The target was the Bacteriophage T5 Orf172 DNA-binding domain-containing protein from unclassified Caudoviricetes.

Target sequence: MKVTDLQSFVASATEKHKTRYDYSKTVYVRSHSKVVITCPYHGDFRQEPHSHLRGDGCPDCSRTGFSPARSGYVYFMTSECFTMIKIGITHDPKTRTNAVRNVTPFGTSNLSCFFHESGEVILHLDNVLKSELPSANLQGFNGCTEWFILKPGSYKRLKSICASLGLREYTRFKDMPRYTKI

Starting minibinder sequence: MSREIRREARRLARKHLGELFRELPDAKRKKRLRRFLRHGDRLAADPEVSAADRRDYVEFAVEFDIVDERHEEVLNDYLDEVAEYARRARA

Folding the sequences together gives this model.
């Protein structure tokens, strides 16, 4: 189908990206004039229609390396003193938690990982979980903005939310499903 | 935290927590408890840390599956004794 207007653009974009993006703010002029597309997880971004139709998506999703089309994990890590918790998402918890530990200027411990077959559920849950706790207001290292203040009961509440959305809890990496299958 | 207080904390841990350590199912959990206690001892010895703060810290041990709920009392008893010793050592 040749793309000549908003209706044909959205039809083609939906075929390519399925239900990943919201086009309600999109104003189509031509294939090389950037339009506003809304990522449900990272907000509005601007992108040329022809690039979007080739397969390009949210720059923040691409930068983070998490694909909602694949199964995934929510992972948790705590500071040595149990005063803070990191909330993150990944397809590979062992590699990701090692990377986080390497850049974090204080001692950390791994907590549970929670699995879902749908990366869309993982992305939605990421936002929900991060809204449950106040920011620790850390600065100066990669991922510092995803550390939150812990209080007694907080982690139990986060786990309860994960369980309510059907995620499976794993405490050991060896037990976890491999993310590259399907 | 002084060397004297640290030595007494080790003695109190052997007195109060020996059974708890033996009940843990694997070395990974024992290691996590040892790490928990390193910080717990510092908190208990700190005059700016209240009994309520120590209670909150022990609640984290249960919440994070370091120990189960039935061990909460013995951990509180241990930390209270470390705090009392540290208080008396300052007097």
């Amino acid at each position: 189908m040749k793309v000549t207007d908003l209706q044909s653009f959205v039809a083609s974009a939906t075929e390519k990206h399925k239900t990943r993006y919201d086009y309600s703010k999109t104003v189509y002029v031509r294939s090389h004039s950037k339009v506003v597309i809304t990522c449900p997880y990272h907000g509005d971004f601007r992108q040329e229609p022809h690039s979007h139709l080739r397969g390009d998506g949210c720059p923040d999703c691409s930068r983070t390396g998490f694909s909602p089309a694949r199964s995934g994990y929510v992972y948790f890590m705590t500071s040595e003193c149990f005063t803070m918790i990191k909330i993150g998402i990944t397809h590979d918890p062992k590699t990701r938690t090692n990377a986080v530990r390497n850049v974090t200027p204080f001692g950390t411990s791994n907590l549970s990982c929670f699995f879902h077959e749908s990366g869309e559920v993982i992305l939605h849950l990421d936002n929900v979980l991060k809204s449950e706790l106040p920011s620790a207001n850390l600065q100066g290292f990669n991922g510092c903005t995803e550390w939150f203040i812990l209080k007694p009961g907080s982690y139990k509440r986060l786990k309860s939310i994960c369980a309510s959305l059907g995620l499976r809890e794993y405490t050991r990496f060896k037990d976890m499903p491999r993310y590259t299958k399907i | 935290m002084s060397r004297e207080i640290r030595r007494e904390a080790r003695r109190l841990a052997r007195k109060h927590l020996g059974e708890l350590f033996r009940e843990l199912p694997d070395a990974k959990r024992k290691k996590r408890l040892r790490r928990f206690l390193r910080h717990g001892d510092r908190l208990a010895a700190d005059p700016e840390v209240s009994a309520a703060d120590r209670r909150d810290y022990v609640e984290f041990a249960v919440e994070f599956d370091i120990v189960d709920e039935r061990h909460e009392e013995v951990l509180n008893d241990y930390l209270d004794e470390v705090a009392e010793y540290a208080r008396r050592a300052r007097a």

All structures, and all judgments of whether a mutation helped, hurt or preserved binding, were computed rather than measured.

## Variant 1: position 36

The first mutation was F to L at position 36, in the binder's second helix, where the phenylalanine rested against target F82. Binding with leucine was predicted to hold.

L36 still met F82, suggesting that this contact did not require an aromatic ring. Binder Y57 also picked up target C81, and binder F64 reached target T78, but with no clear gain the starting design remained the parent.

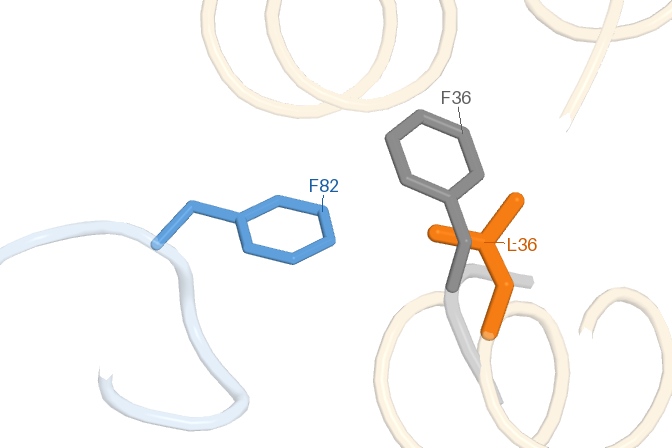
F to L at position 36 beside target F82, with the old side chain gray, the new one orange and the target blue. These views use one predicted model apiece and draw its polar contacts as dashes; the text counts only contacts that most of the models share.

## Variant 2: position 39

Next came H to S at position 39, a turn further along, where the histidine touched target C81. The binder carrying serine was predicted to underperform the parent.

It could not be placed reliably on the target and was dropped. Serine may have been too short to preserve the C81 contact.

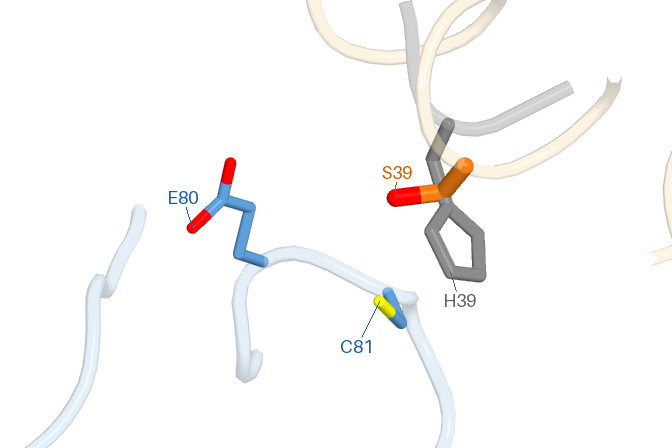
H to S at position 39, with target E80 and C81.

## Variant 3: position 63

This variant had E to H at position 63, in the binder's third helix. The glutamate hydrogen-bonded to the backbone of target G153, S154, Y155 and K156. It seemed from the prediction that the variant bound far less strongly than the parent.

No dependable pose emerged. Those target residues run from a loop into the start of a helix, where exposed backbone NH groups welcome a carboxylate. Histidine probably could not provide that cap.

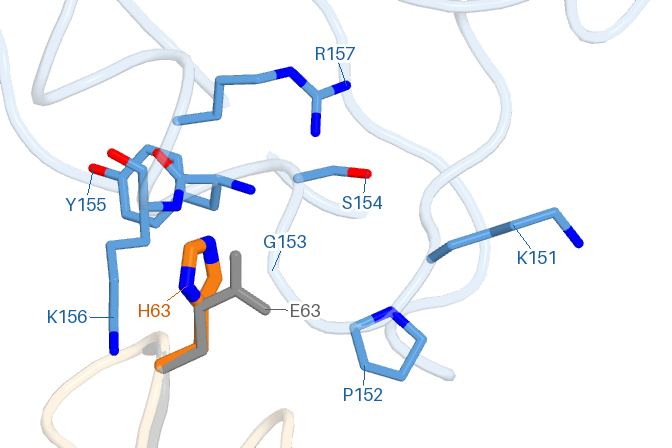
E to H at position 63, overlaid on the parent's pose, with target K151 through R157.

## Variant 4: position 63

With E to R at position 63, the same backbone-binding glutamate gave way to a long, positive side chain. Binding with arginine was predicted to worsen sharply.

The new contacts were uncertain. Arginine donates hydrogen bonds where this site appeared to need an acceptor, and its charge would be ill suited to the positive end of a helix.

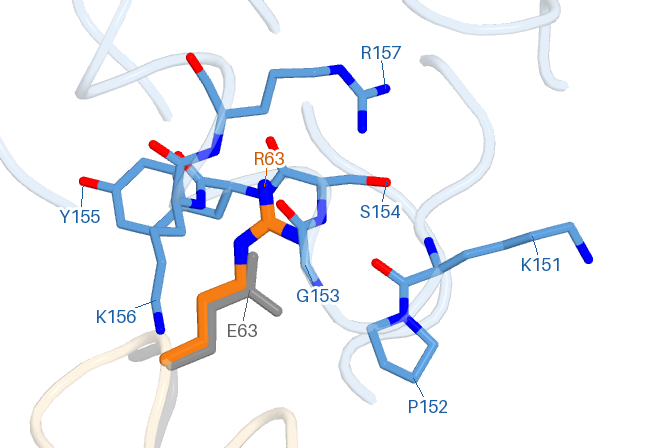
E to R at position 63, superimposed on the parent's pose beside target K151 through R157.

## Variant 5: positions 39 and 63

H to Y at position 39 was paired with E to D at position 63, altering the contacts with target C81 and the backbone of G153 through K156. The binder carrying both fell short of the parent in predicted binding.

Its placement was unresolved. Aspartate kept the charge but may have lacked the reach, although the bulkier tyrosine could also have been responsible.

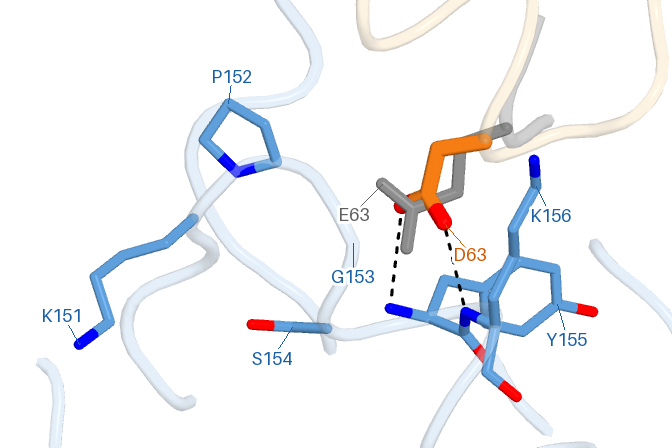
E to D at position 63, with target K151 through K156.

## Variant 6: position 60

The mutation was F to R at position 60, in the third helix, where the ring lay against target F82, L150, K151 and P152. The modelled variant appeared to bind less strongly than the parent.

There was no trustworthy complex to inspect. Arginine likely paid a price for bringing a charge into largely nonpolar packing.

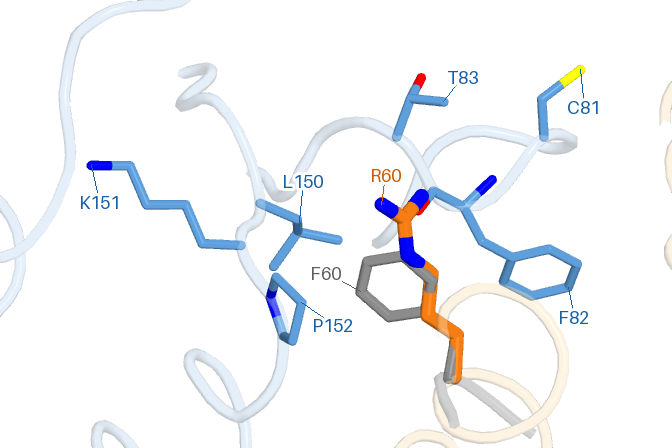
F to R at position 60 among target C81, F82, T83, L150, K151 and P152.

## Variant 7: positions 39 and 64

Here H to A at position 39 accompanied F to D at position 64. The histidine touched target C81, while the phenylalanine, on the third helix, nestled among target F82, L111, L150 and Y155. Computed binding with this pair became much worse.

The binder found no convincing orientation. Burying aspartate in a hydrophobic patch was a plausible cause, but its effect could not be separated from that of trimming position 39.

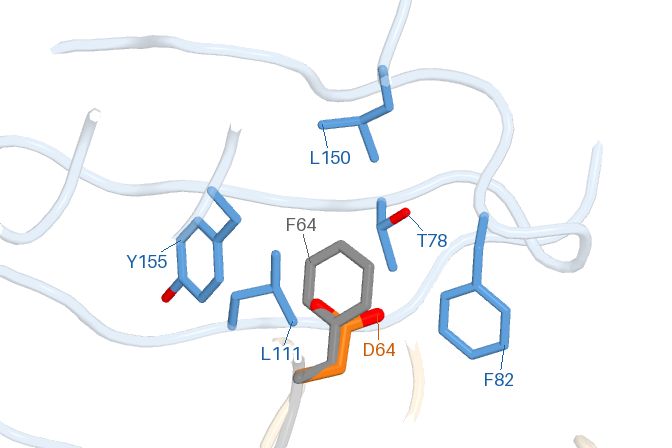
F to D at position 64, overlaid on the parent's pose, with target T78, F82, L111, L150 and Y155.

## Variant 8: positions 35 and 64

This variant combined R to G at position 35 with F to Y at position 64. The arginine, on the second helix, only grazed target E80 and S109, and the phenylalanine occupied the hydrophobic patch. The resulting binder was expected to bind less well than the parent.

Its contacts could not be assigned. Glycine may have loosened the helix, or the tyrosine hydroxyl may have fitted poorly among nonpolar neighbors.

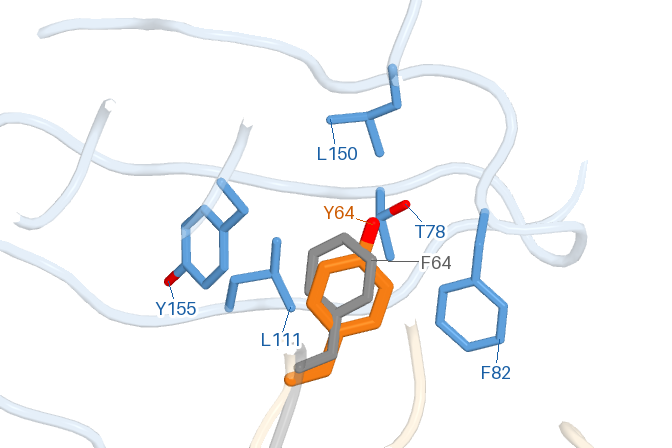
F to Y at position 64, laid onto the parent's pose among target T78, F82, L111, L150 and Y155.

## Variant 9: positions 26 and 65

D to E at position 26 and D to G at position 65 changed binder loop residues that made no consistent contact with the target. In the prediction, the variant seemed to bind more weakly than the parent.

The pose was uncertain, and direct contacts did not explain the loss. Glycine might have unsettled the loop next to binder F64 and I66, which both touched target F82.

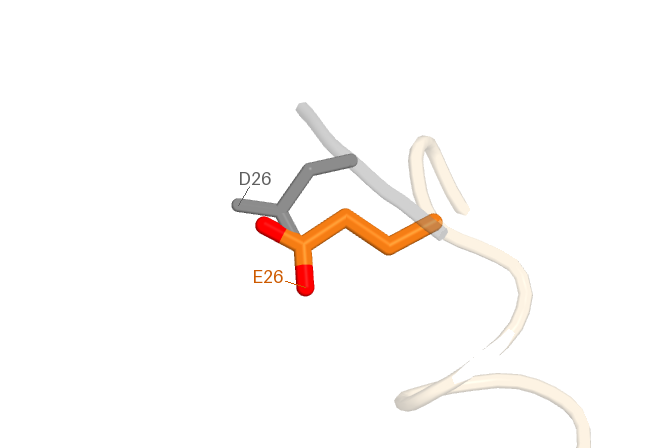
D to E at position 26, with no target residue near enough to be drawn.

## Variant 10: position 63

E to N at position 63 put a shorter, neutral amide in place of the glutamate that engaged the target backbone at G153 through K156. Binding with asparagine was predicted to fall steeply.

No reliable arrangement was found. Taken with histidine and arginine, this suggested that polarity alone was insufficient, and that glutamate's charge, reach or both mattered.

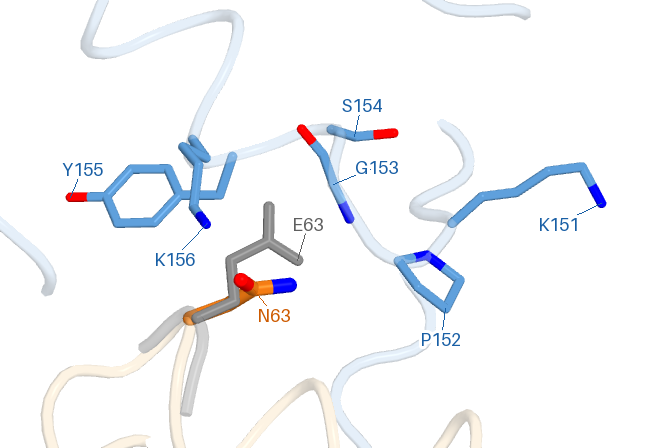
E to N at position 63, overlaid on the parent's pose, with target K151 through K156.

## Variant 11: position 60

F to S at position 60 removed the ring that contacted target F82, L150, K151 and P152. The binder carrying serine trailed the parent in computed binding.

Its position on the target was ill defined. Serine and arginine differ greatly in size, so their shared problem was probably the loss of hydrophobic packing.

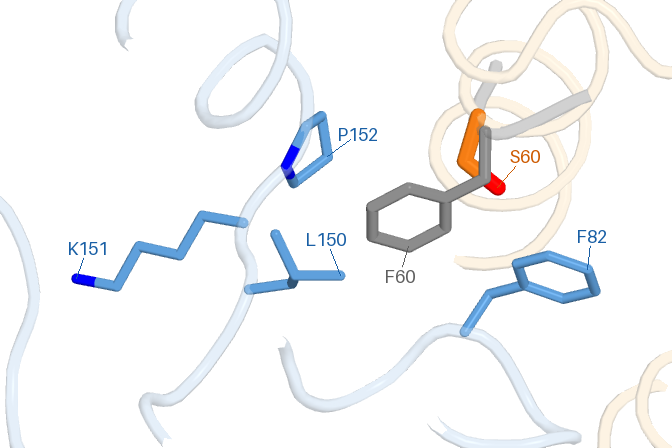
F to S at position 60, with target F82, L150, K151 and P152.

## Variant 12: positions 56 and 63

D to E at position 56 came with E to L at position 63, both in the third helix. The aspartate leaned on target P152, and the glutamate bonded to the adjoining target backbone. The modelled variant appeared to bind far more weakly than the parent.

It yielded no credible pose. A leucine side chain cannot hydrogen-bond, which fitted the earlier losses at position 63, though position 56 may have contributed.

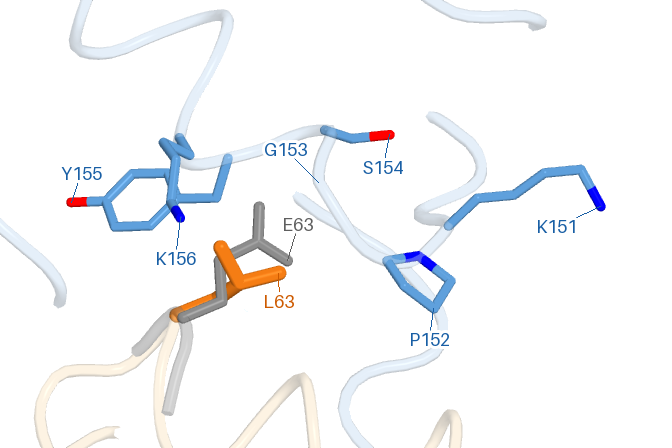
E to L at position 63, superimposed on the parent's pose beside target K151 through K156.

## Variant 13: position 35

R to Y at position 35 replaced the arginine that brushed target E80 and S109. Binding with tyrosine was predicted to worsen, so the starting design was still the parent.

The tyrosine could not be placed with confidence, and such light original contacts hardly explained the loss. Arginine may have offered a longer-range attraction to target E80, which glycine would also have removed.

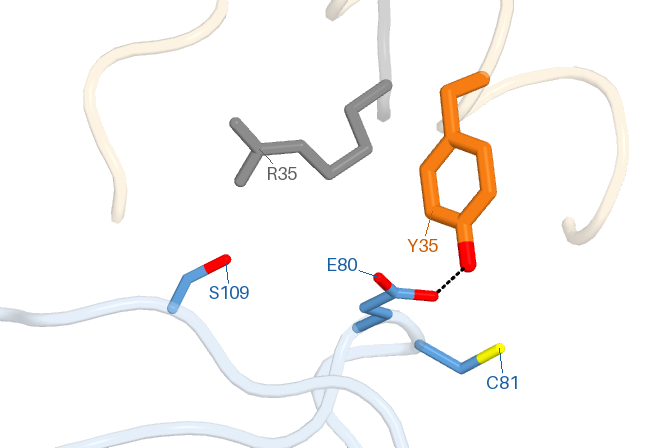
R to Y at position 35, with target E80, C81 and S109.

## Variant 14: positions 32 and 64

R to D at position 32 was combined with F to L at position 64. The arginine, on the second helix, had no lasting target contact, while the phenylalanine sat against target F82, L111, L150 and Y155. The binder carrying both was predicted to outperform the parent by a wide margin, and it became the new parent.

The binder shifted on the target. D32 touched target F82 and hydrogen-bonded to S109, while L64 retained target F82, L111 and Y155. Binder K28 gained hydrogen bonds to target S109 and the N110 backbone, and binder R35 settled against target E80. In exchange, binder H39 left target C81, and binder D56 and E59 left target P152.

A smaller side chain that was still nonpolar may have let the binder reseat, while aspartate supplied a polar anchor. Neither mutation was tried alone, so the credit belonged to the pair.

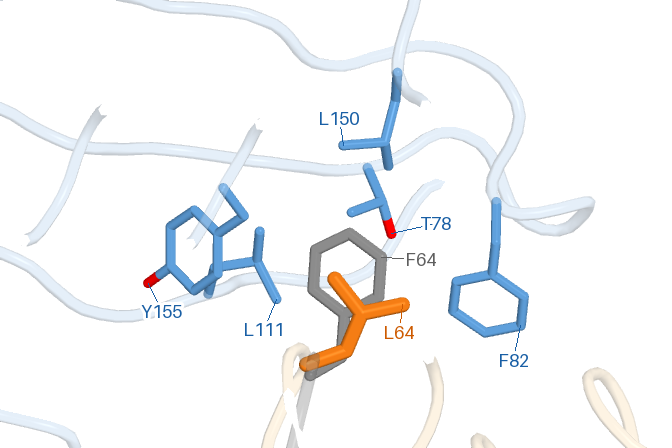
F to L at position 64, with target T78, F82, L111, L150 and Y155.

## Variant 15: positions 64 and 65

The new parent received L to F at position 64 and D to K at position 65. The leucine contacted target F82, L111 and Y155, and the aspartate lay near the like-charged target E169. The prediction suggested that this variant bound far less strongly than the parent, and it was discarded.

No clear pose remained. Lysine might have relieved the repulsion, but any such benefit was outweighed. The restored ring may have crowded the shifted interface, or the loop may have needed D65, which was also replaced in variant 9.

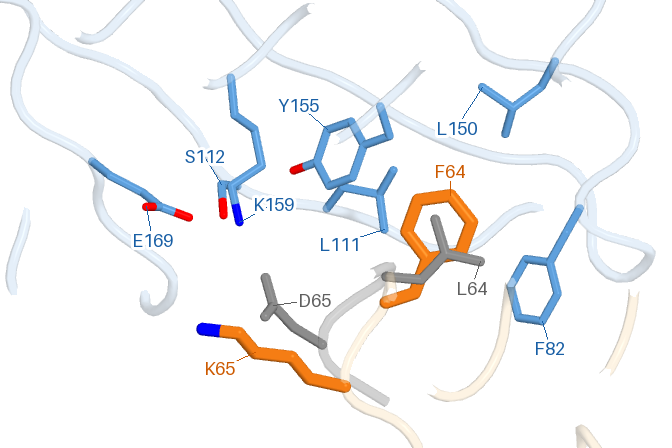
L to F at position 64 and D to K at position 65, with target residues including F82, L111, Y155 and E169.

## Variant 16: position 60

The mutation was F to L at position 60, where the parent's ring now touched target L150, K151 and P152. Binding with leucine was predicted to improve, and the mutation was kept.

L60 held the same partners. Binder H39 regained target C81, binder D56 regained target P152, and binder Y57 hydrogen-bonded to the C81 backbone. Binder D65 was no longer close to target E169, while binder E63 lost its packing against target K156 but kept the backbone bond. Unlike arginine or serine, leucine preserved the nonpolar character, and its smaller bulk probably let neighboring residues settle closer.

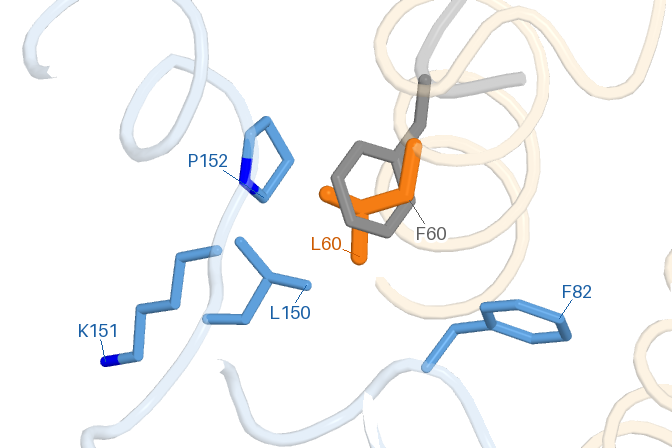
F to L at position 60, with target F82, L150, K151 and P152.

## The resulting design

Variant 16 was the best overall, with far better predicted binding than the start and a confidently modelled interface. It carried R to D at position 32 and F to L at positions 60 and 64.

Final sequence: MSREIRREARRLARKHLGELFRELPDAKRKKDLRRFLRHGDRLAADPEVSAADRRDYVELAVELDIVDERHEEVLNDYLDEVAEYARRARA

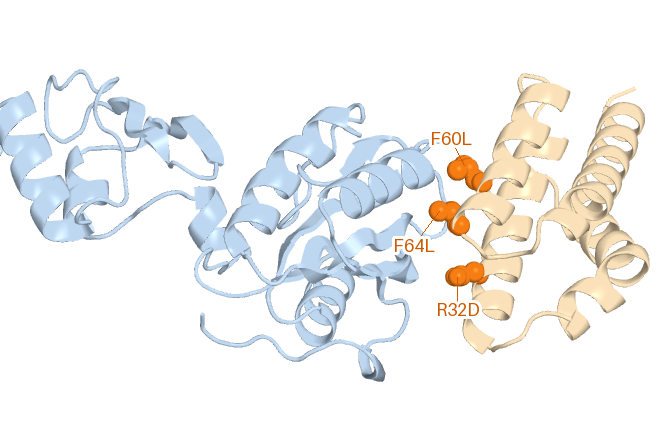
The whole final complex, with the target pale blue, the binder pale orange and the side chains that differ from the start as orange spheres.

## What the target wanted

The predictions favored glutamate at binder position 63, hydrogen-bonded to the target backbone from G153 to K156. Beside it they favored moderately sized hydrophobic side chains: leucine at 60 against target L150, K151 and P152, and leucine at 64, introduced together with aspartate at 32, against target T78, F82, L111, L150 and Y155. Binder F36 and I66 further enclosed target F82, and leucine was tolerated at 36 in the starting design.

Around that core, the preferred design had a polar rim. Binder K28 and D32 hydrogen-bonded to target S109, binder R35 formed a salt bridge with target E80 and bonded to the T108 backbone, and binder H39 and Y57 engaged target C81.

The predictions argued against replacing binder E63, putting charged or small polar residues at 60, or exchanging R35 for tyrosine or H39 for serine. Polar residues at 64 and replacements of D65 also looked unfavorable, though that evidence came only from paired mutations.